A binder for this site on SDH assembly factor 2, from Panagrolaimomorpha, faces a mixed chemical problem: it has to cover exposed hydrophobic side chains while accommodating the positive and negative charges around them. The candidate here was a nanobody. All structures and outcomes below were predicted by a model, not measured, and real binding may differ.

Target sequence: MIAMQLRGVVNLTTKLAGRTFSAAGTAGRNNIEEQRSRLLYQSKKRGILENDIIIGGFAEKTLPFLNQEQLDAYDRIINGGHMEWDLFYYVSGKKAAPKDLQDCSVFQIMVQYANEKKQ

Starting nanobody: QLQLVETGGGLVKPGGSLRLSCVVSGFSIRFTAMAWVRQAPGKELEWVSDINHLNGEIYYADSVKGRFTISTDNAKNTLYLQMSSLKPEDTAVYYCARLKSADTADADYWGQGTQVTVSS

Predicted structure:
């Protein structure tokens, strides 16, 4: 019973199997993973280095933990037609974001991430 | 250097309460999912509870539902497990762990654990 001394992977299959079973079928899981992969790629290929770093870093760290509604909101933020410099200024807090972004919980998380990265 | 340090375990009588803490360094718990896992003597690891701060979801094993409460203090980068109505069956080493994602069963880091003993 010293197995708990191993640092690394802990198998929680019973808990996650129940949760995964209720949320999505196999086709639904493939669609969300495809969306995550696309969003990660798009997050890393923004067109200005500042956003490649901040938005790309946010996506790497957080996309595995976002639910479908949050992924859809993130999709709208990064693909919603904002100019890249405006998006950088909004996320970094250098310019006030439009009201709809301010009210978006995913955008609020992006701002929190950007604030922690400054430190 | 990533560290997860559990404290707050001890000896308690049945029906008692304990609050476990897991102080985290090396990463911010607000951007990940964290779990409590326990191992009773002679038994396999058992998932107890997890919290995903990003999507707001909290889950409990049926054996502890209604008696245990998971929470965080993001400013202190600390995960908590408030345990109430403790039973001898809750005797175990309790570990905090970081999950790899919301959708997988895998944890990539955990601490050394804290002993909880429920005995008269």
């Amino acid at each position: 019973m010293i197995a708990m001394q191993l640092r690394g992977v802990v198998n929680l299959t019973t808990k996650l199997a129940g949760r995964t079973f209720s949320a999505a079928g196999t086709a639904g899981r493939n669609n969300i993973e495809e969306q995550r992969s696309r969003l990660l790629y798009q997050s890393k290929k923004r067109g200005i280095l500042e956003n490649d770093i901040i938005i790309g870093g946010f996506a790497e760290k957080t996309l595995p933990f976002l639910n479908q509604e949050q992924l859809d909101a993130y999709d709208r933020i990064i693909n919603g037609g904002h100019m890249e410099w405006d998006l950088f200024y909004y996320v970094s807090g250098k310019k006030a974001a439009p009201k709809d972004l301010q009210d978006c919980s995913v955008f609020q998380i992006m701002v929190q991430y950007a604030n922690e990265k400054k430190q | 250097q990533l560290q997860l340090v559990e404290t707050g375990g001890g000896l308690v009588k049945p029906g008692g309460s304990l609050r476990l803490s897991c102080v985290v360094s090396g990463f911010s718990i607000r951007f990940t999912a964290m779990a409590w896992v326990r191992q009773a003597p002679g038994k396999e690891l058992e998932w107890v509870s997890d919290i995903n701060h990003l999507n707001g979801e909290i889950y409990y094993a049926d054996s502890v539902k209604g008696r245990f409460t998971i929470s965080t203090d993001n400013a202190k980068n600390t995960l908590y497990l408030q345990m109430s109505s403790l039973k001898p069956e809750d005797t175990a080493v309790y570990y905090c762990a970081r999950l790899k994602s919301a959708d997988t069963a895998d944890a990539d880091y955990w601490g050394q654990g804290t002993q909880v003993t429920v005995s008269s």

Residues are numbered sequentially along each chain, not by an antibody scheme. At each step, a script changed the parent sequence, meaning the best nanobody so far.

## Step 1: D50E, Y59D, L99H

In CDR2, Asp50 formed salt bridges with target Lys15 and Arg19, and Tyr59 lay against that arginine; CDR3's Leu99 made only glancing contact. Predicted binding worsened. Glu50 kept both bridges and Asp59 added one, but the nanobody shifted and its Asn55 lost a hydrogen bond, perhaps outweighing the extra charge pair.

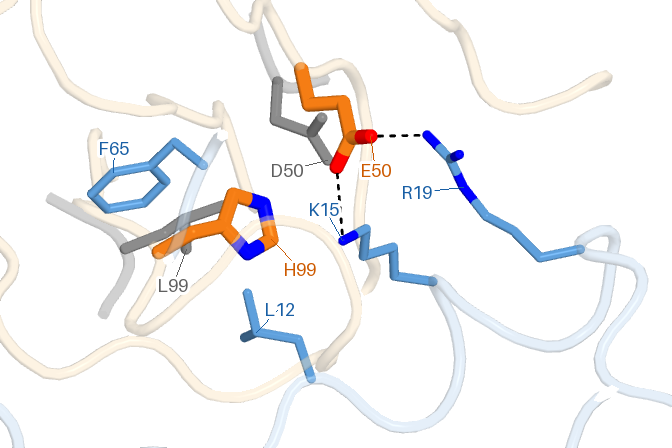
D50E and L99H, with old side chains gray, new ones orange, and target Leu12, Lys15, Arg19 and Phe65 blue. Throughout, dashed lines are the polar contacts of just the one model drawn; only those that persist from model to model count as bonds in the text.

## Step 2: L54P, A107F

Leu54 in CDR2 rested on target Thr62, Phe65 and Ile109, while Ala107 in CDR3 grazed target Val9. On this prediction, the pair made binding stronger, and it entered the parent sequence. In a shifted pose, Pro54 gave up Ile109 and Phe107 reached target Leu12. A stiffer loop or more buried hydrophobic surface could explain the gain.

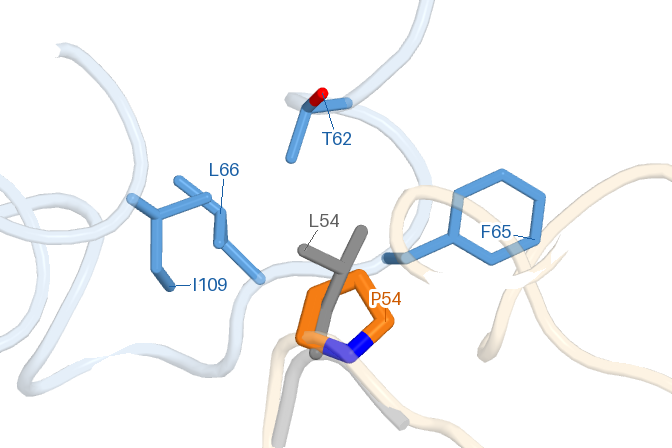
L54P beside target Thr62, Phe65 and Ile109.

## Step 3: S28W, F31L, D103S

In CDR1, Ser28 hydrogen-bonded to target Glu116, and Phe31 nestled among target Ile109, Gln112, Tyr113 and Glu116. CDR3's Asp103 paired with target Arg36. Modelled affinity stood far below the parent's. Trp28 kept the hydrogen bond, but Leu31 held only Tyr113 and Ser103 lost the salt bridge, both plausible costs.

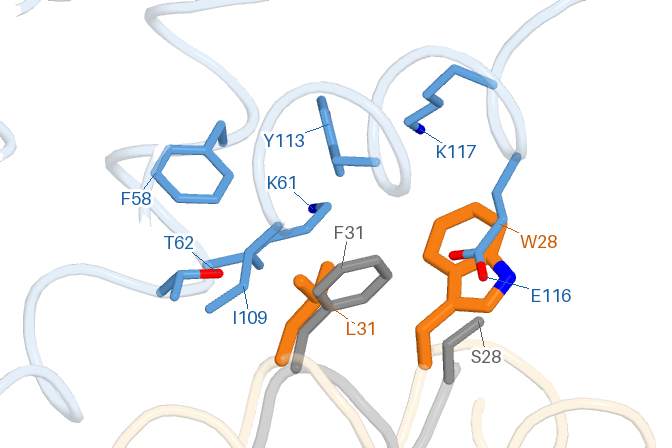
F31L and S28W near target Ile109, Tyr113 and Glu116.

## Step 4: S28T, F31N, D50S

Ser28 and Phe31 changed again, now with Asp50, the partner of target Arg19. Computed binding deteriorated sharply, and the model found no reliable placement. Losing an aromatic ring and a salt bridge together may have removed too much support.

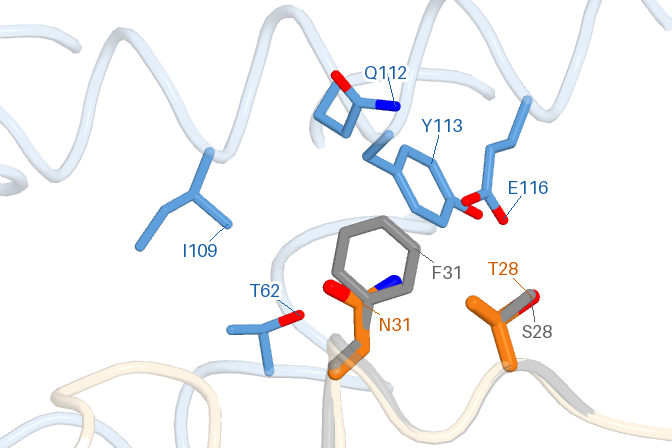
F31N and S28T laid onto the parent's pose, near target Tyr113 and Glu116.

## Step 5: S28N, R30Y, A102W

Ser28 and Arg30 both engaged target Glu116, while CDR3's Ala102 shared a backbone hydrogen bond with target Pro64. The changes appeared detrimental to predicted binding. Asn28 still bonded to Glu116, but Tyr30 lost the salt bridge, and Trp102 traded Pro64 for target Phe65, Leu66 and Asn67. The added packing apparently did not compensate.

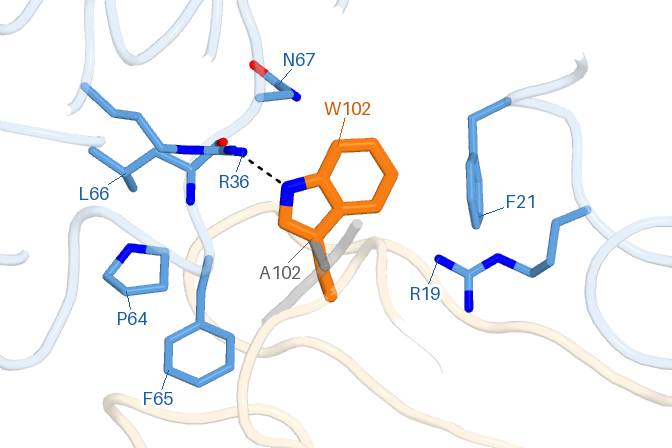
A102W beside target Pro64, Phe65, Leu66 and Asn67.

## Step 6: S28R, A33G, P54V

Ser28 bonded to target Glu116, and both Ala33 (CDR1) and Pro54 leaned on target Phe65. The variant was expected to keep about the same affinity, so the parent stayed. Arg28 took over Arg30's salt bridge to Glu116, Gly33 nearly let go of Phe65, and Val54 retained it. Gains and losses may have cancelled.

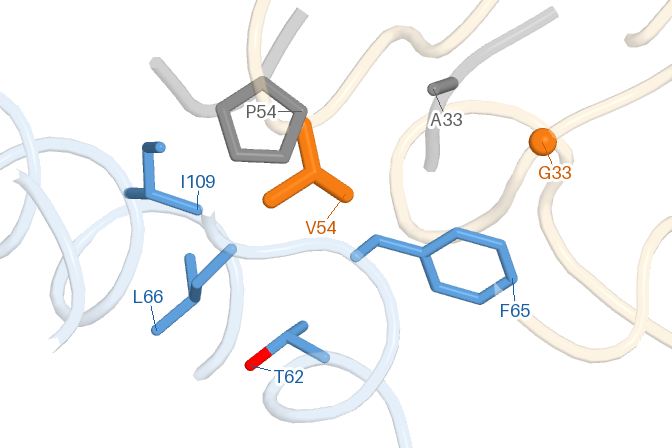
P54V and A33G around target Phe65 and Leu66.

## Step 7: A33V, A105Q

Ala33 sat against target Phe65, and CDR3's Ala105 against target Leu12 and Leu16. Predicted binding worsened greatly, with no trustworthy pose. Valine may have crowded Phe65, or polar glutamine may have suited the leucines poorly.

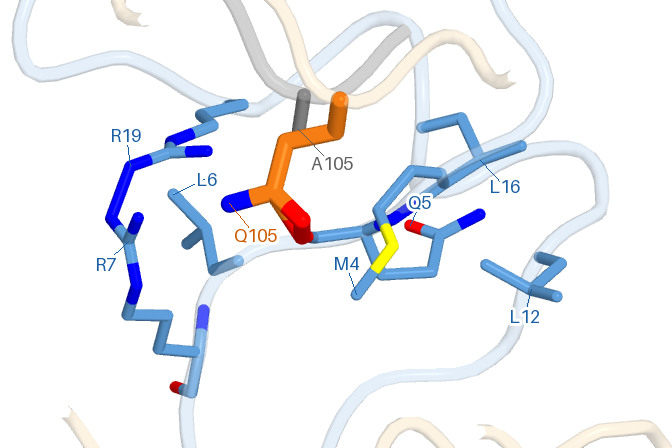
A105Q near target Leu12 and Leu16.

## Step 8: S28R, H53Q, A105V

Ser28 faced target Glu116 and Ala105 the same two leucines; His53 in CDR2 had no steady partner. By the model's estimate, these changes made binding stronger, and all three joined the parent sequence. Arg28 replaced Arg30 as Glu116's salt-bridge partner, Gln53 stayed free, and Val105 settled against target Val10, Leu12 and Lys15. Broader hydrophobic packing was a plausible cause, though no change was tested alone.

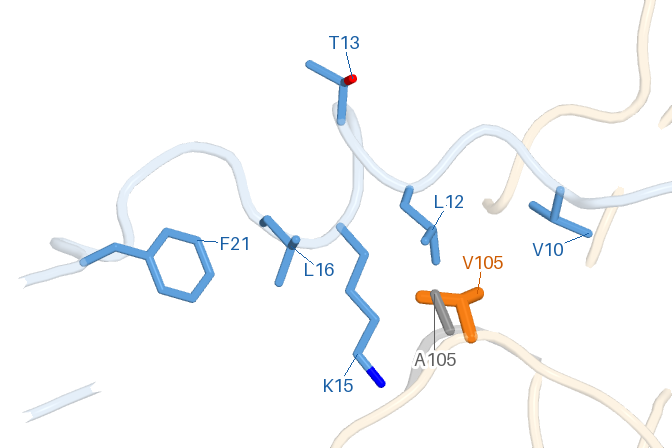
A105V among target Val10, Leu12 and Lys15.

## Step 9: D50E, N52P

Asp50 now paired with target Lys15, and CDR2's Asn52 hydrogen-bonded to the backbone of target Phe65. Computed affinity fell far below the parent's. Glu50 bridged to both Lys15 and target Arg19, but Pro52 lost steady contact. Proline cannot replace asparagine's side-chain amide and may also have distorted the loop.

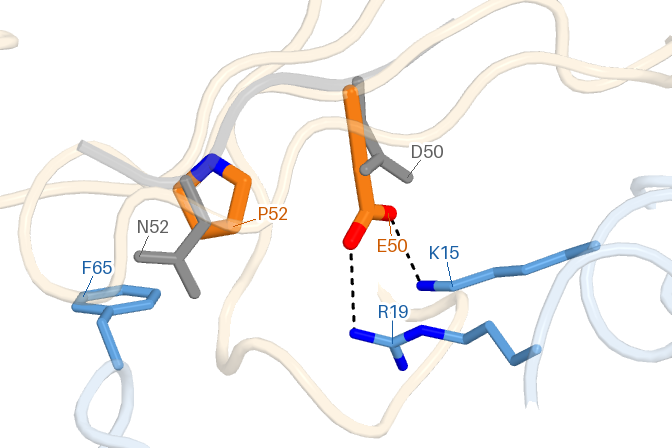
D50E and N52P with target Lys15, Arg19 and Phe65.

## Step 10: R30T, F31M

Arg30 hydrogen-bonded to target Gln112, and Phe31 lay on the same helix. Modelled binding deteriorated steeply. Thr30 hardly reached the target, and Met31 lost contact with target Glu116, suggesting that arginine's reach, the flat ring or both mattered.

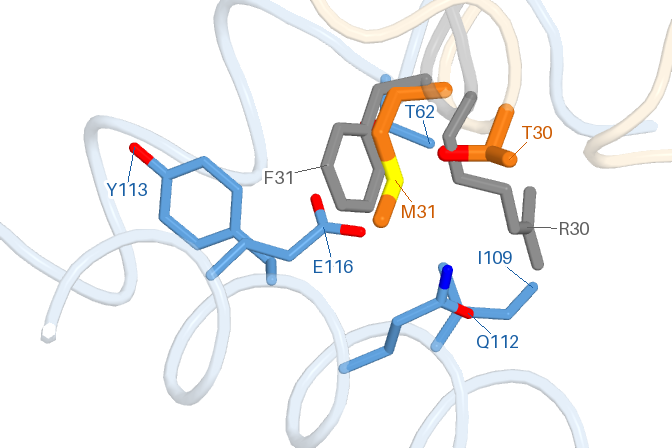
F31M and R30T facing target Gln112, Tyr113 and Glu116.

## Step 11: S101L, V105W

In CDR3, Ser101 touched target Pro64, and Val105 target Val10, Leu12 and Lys15. The changes appeared inconsequential for predicted binding and were dropped. Leu101 stayed on Pro64 while Trp105 moved to target Thr14 and Leu16, seemingly an even trade.

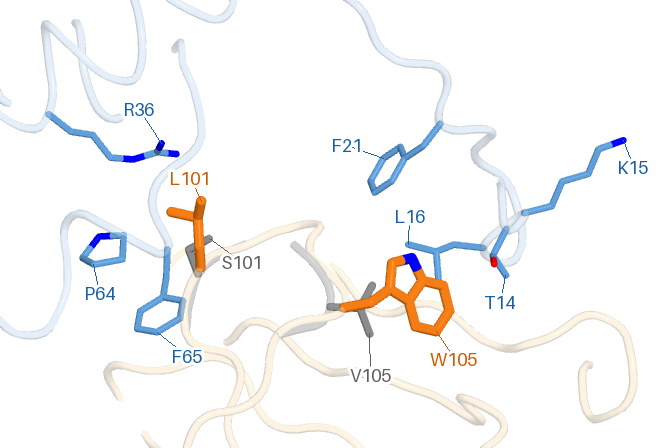
V105W and S101L near target Thr14, Leu16 and Pro64.

## Step 12: F31W, T104S

Phe31 occupied its patch around target Tyr113, while CDR3's Thr104 only brushed target Lys15. The variant was predicted to roughly match the parent's affinity and was not adopted. Trp31 covered much the same patch and hydrogen-bonded to target Glu116; Ser104 made no lasting contact. Another aromatic ring could apparently do phenylalanine's job.

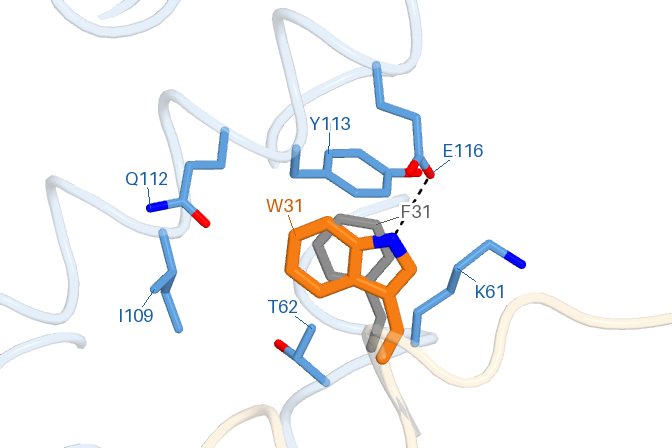
F31W against target Thr62, Gln112, Tyr113 and Glu116.

## Step 13: N55D, D103E, F107Y

CDR2's Asn55 bonded to the backbone of target Phe65, Asp103 paired with target Arg36, and Phe107 touched target Val10. Predicted binding worsened severely, leaving the pose uncertain. Aspartate cannot donate a side-chain hydrogen bond as asparagine can, and the longer Glu103 may have been repelled by target Glu33.

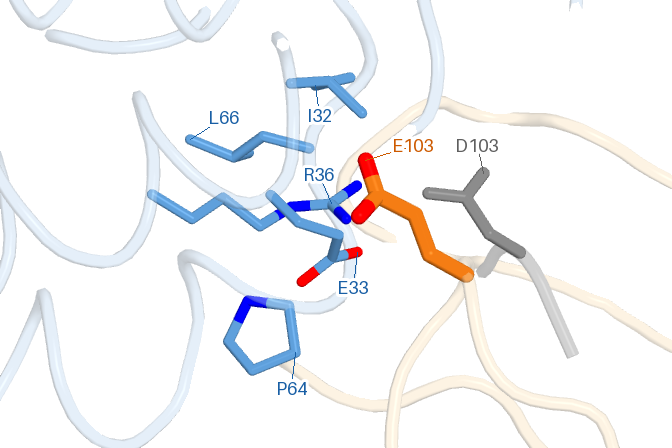
D103E laid onto the parent's pose, near target Glu33 and Arg36.

## Step 14: R30Y, A33Y, N55F

Arg30 held target Gln112, while Ala33 and Asn55 both met target Phe65. On this prediction, three new rings made binding much weaker. No dependable pose emerged, but crowding around Phe65 and lost hydrogen bonds were likely causes.

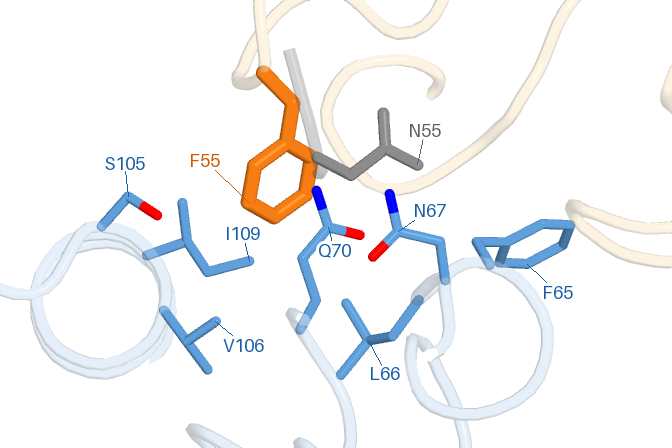
N55F near target Phe65, Asn67 and Gln70.

## Step 15: R28H, N55Y

Arg28 paired with target Glu116, and Asn55 contacted target Phe65 and Asn67. Expected affinity stood far below the parent's, and the model could not settle on a pose. Mostly neutral histidine would probably weaken the charge pair, while tyrosine may have been too long to preserve the bond to Phe65's backbone.

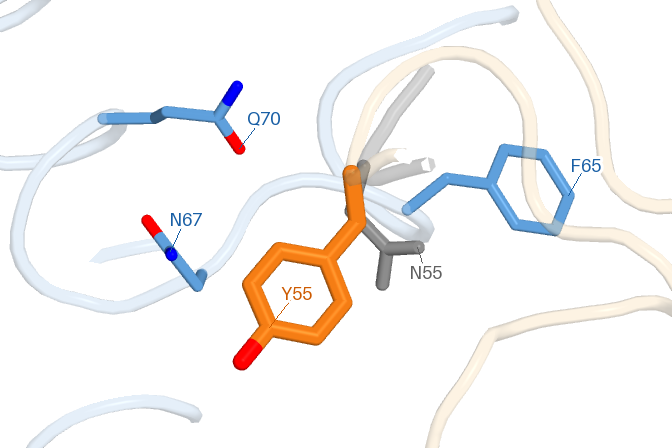
N55Y beside target Phe65, Asn67 and Gln70.

## Step 16: T32P, A33G, S101N

CDR1's Thr32 and Ala33 rested on target Phe65, and Ser101 on target Pro64. Computed binding deteriorated heavily. Pro32 and Asn101 kept those contacts, and Gly33 loosened just as in step 6, so the contacts did not explain the loss. Adjacent proline and glycine may have unsettled the loop.

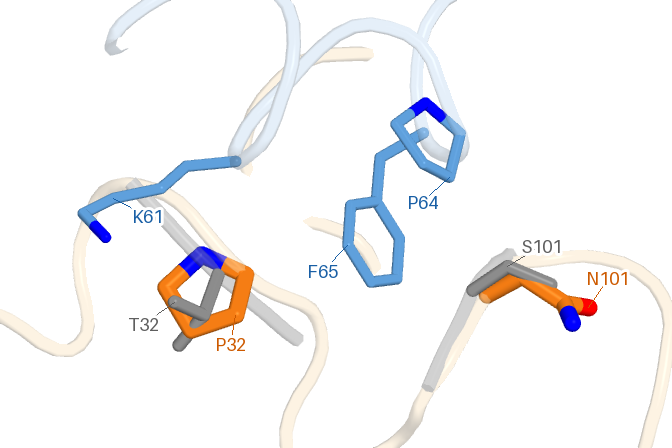
S101N and T32P around target Pro64 and Phe65.

## Step 17: N52Y, E57M, L99V

Asn52 bonded to the backbone of target Phe65, whereas Glu57 (CDR2) and Leu99 only skimmed the target. The changes appeared highly detrimental to modelled binding, and no convincing pose remained. As in step 9, losing Asn52's amide was a reasonable suspect.

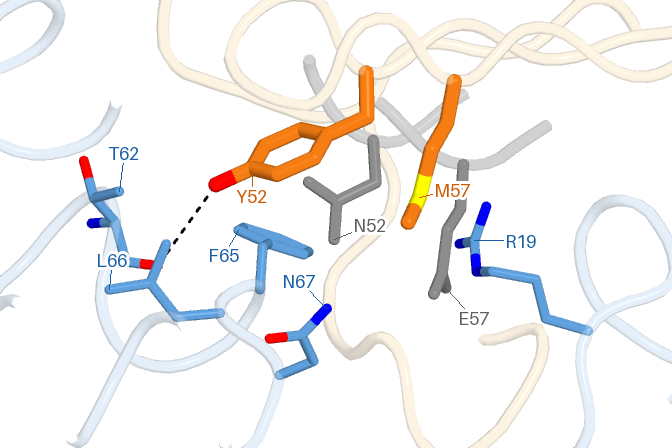
N52Y and E57M near target Arg19, Phe65 and Asn67.

## Step 18: F31T, A33V

Phe31 covered the patch around target Tyr113, and Ala33 abutted target Phe65. The variant was predicted to lose much of its affinity and could not be placed with confidence. It probably offered too little side chain at position 31, too much at 33, or both.

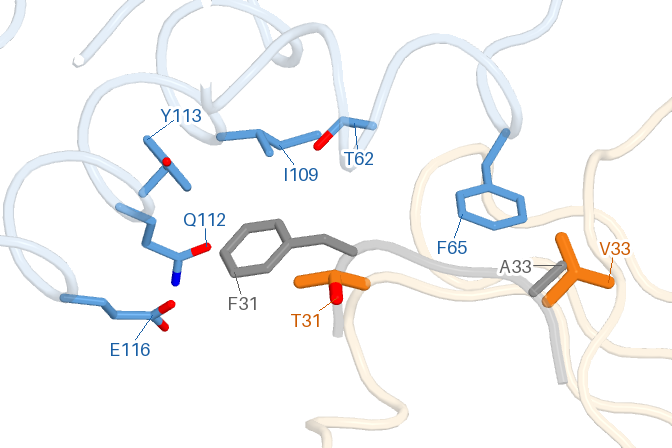
F31T and A33V near target Phe65, Ile109 and Tyr113.

## What this target wants

The best design came from step 8 and carried S28R, H53Q, L54P, A105V and A107F. Its predicted binding was far better than the starting nanobody's, with moderate confidence in the interface.

Final nanobody: QLQLVETGGGLVKPGGSLRLSCVVSGFRIRFTAMAWVRQAPGKELEWVSDINQPNGEIYYADSVKGRFTISTDNAKNTLYLQMSSLKPEDTAVYYCARLKSADTVDFDYWGQGTQVTVSS

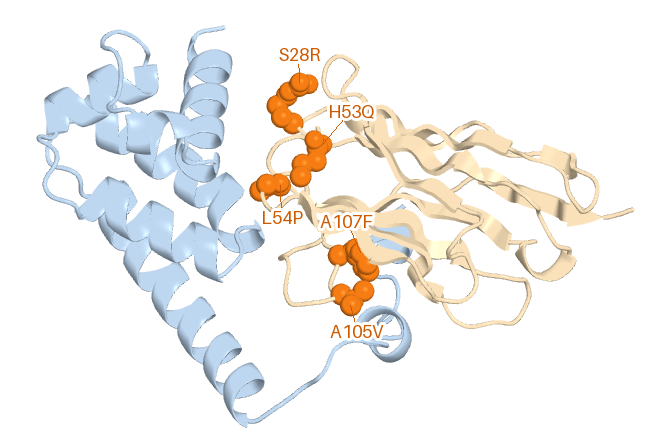
The final complex, with the target pale blue, the nanobody pale orange and side chains that differ from the start as orange spheres.

Because changes always came in groups, lessons about single positions are inferences. The predictions favored an aromatic ring at binder position 31, against the target helix bearing Tyr113, and a small residue at 33, beside target Phe65. They favored asparagines at 52 and 55 to hydrogen-bond with Phe65's backbone, and hydrophobic side chains at 105 and 107 near target Val10 and Leu12. Charge pairs completed the preferred interface: binder Arg28, Asp50 and Asp103 met target Glu116, Lys15 and Arg36, respectively.

The predictions argued against non-aromatic residues at binder position 31, added bulk at 33, and replacing either asparagine or Arg30. Extra salt bridges did not rescue variants that lost a hydrogen bond to the backbone of target Phe65.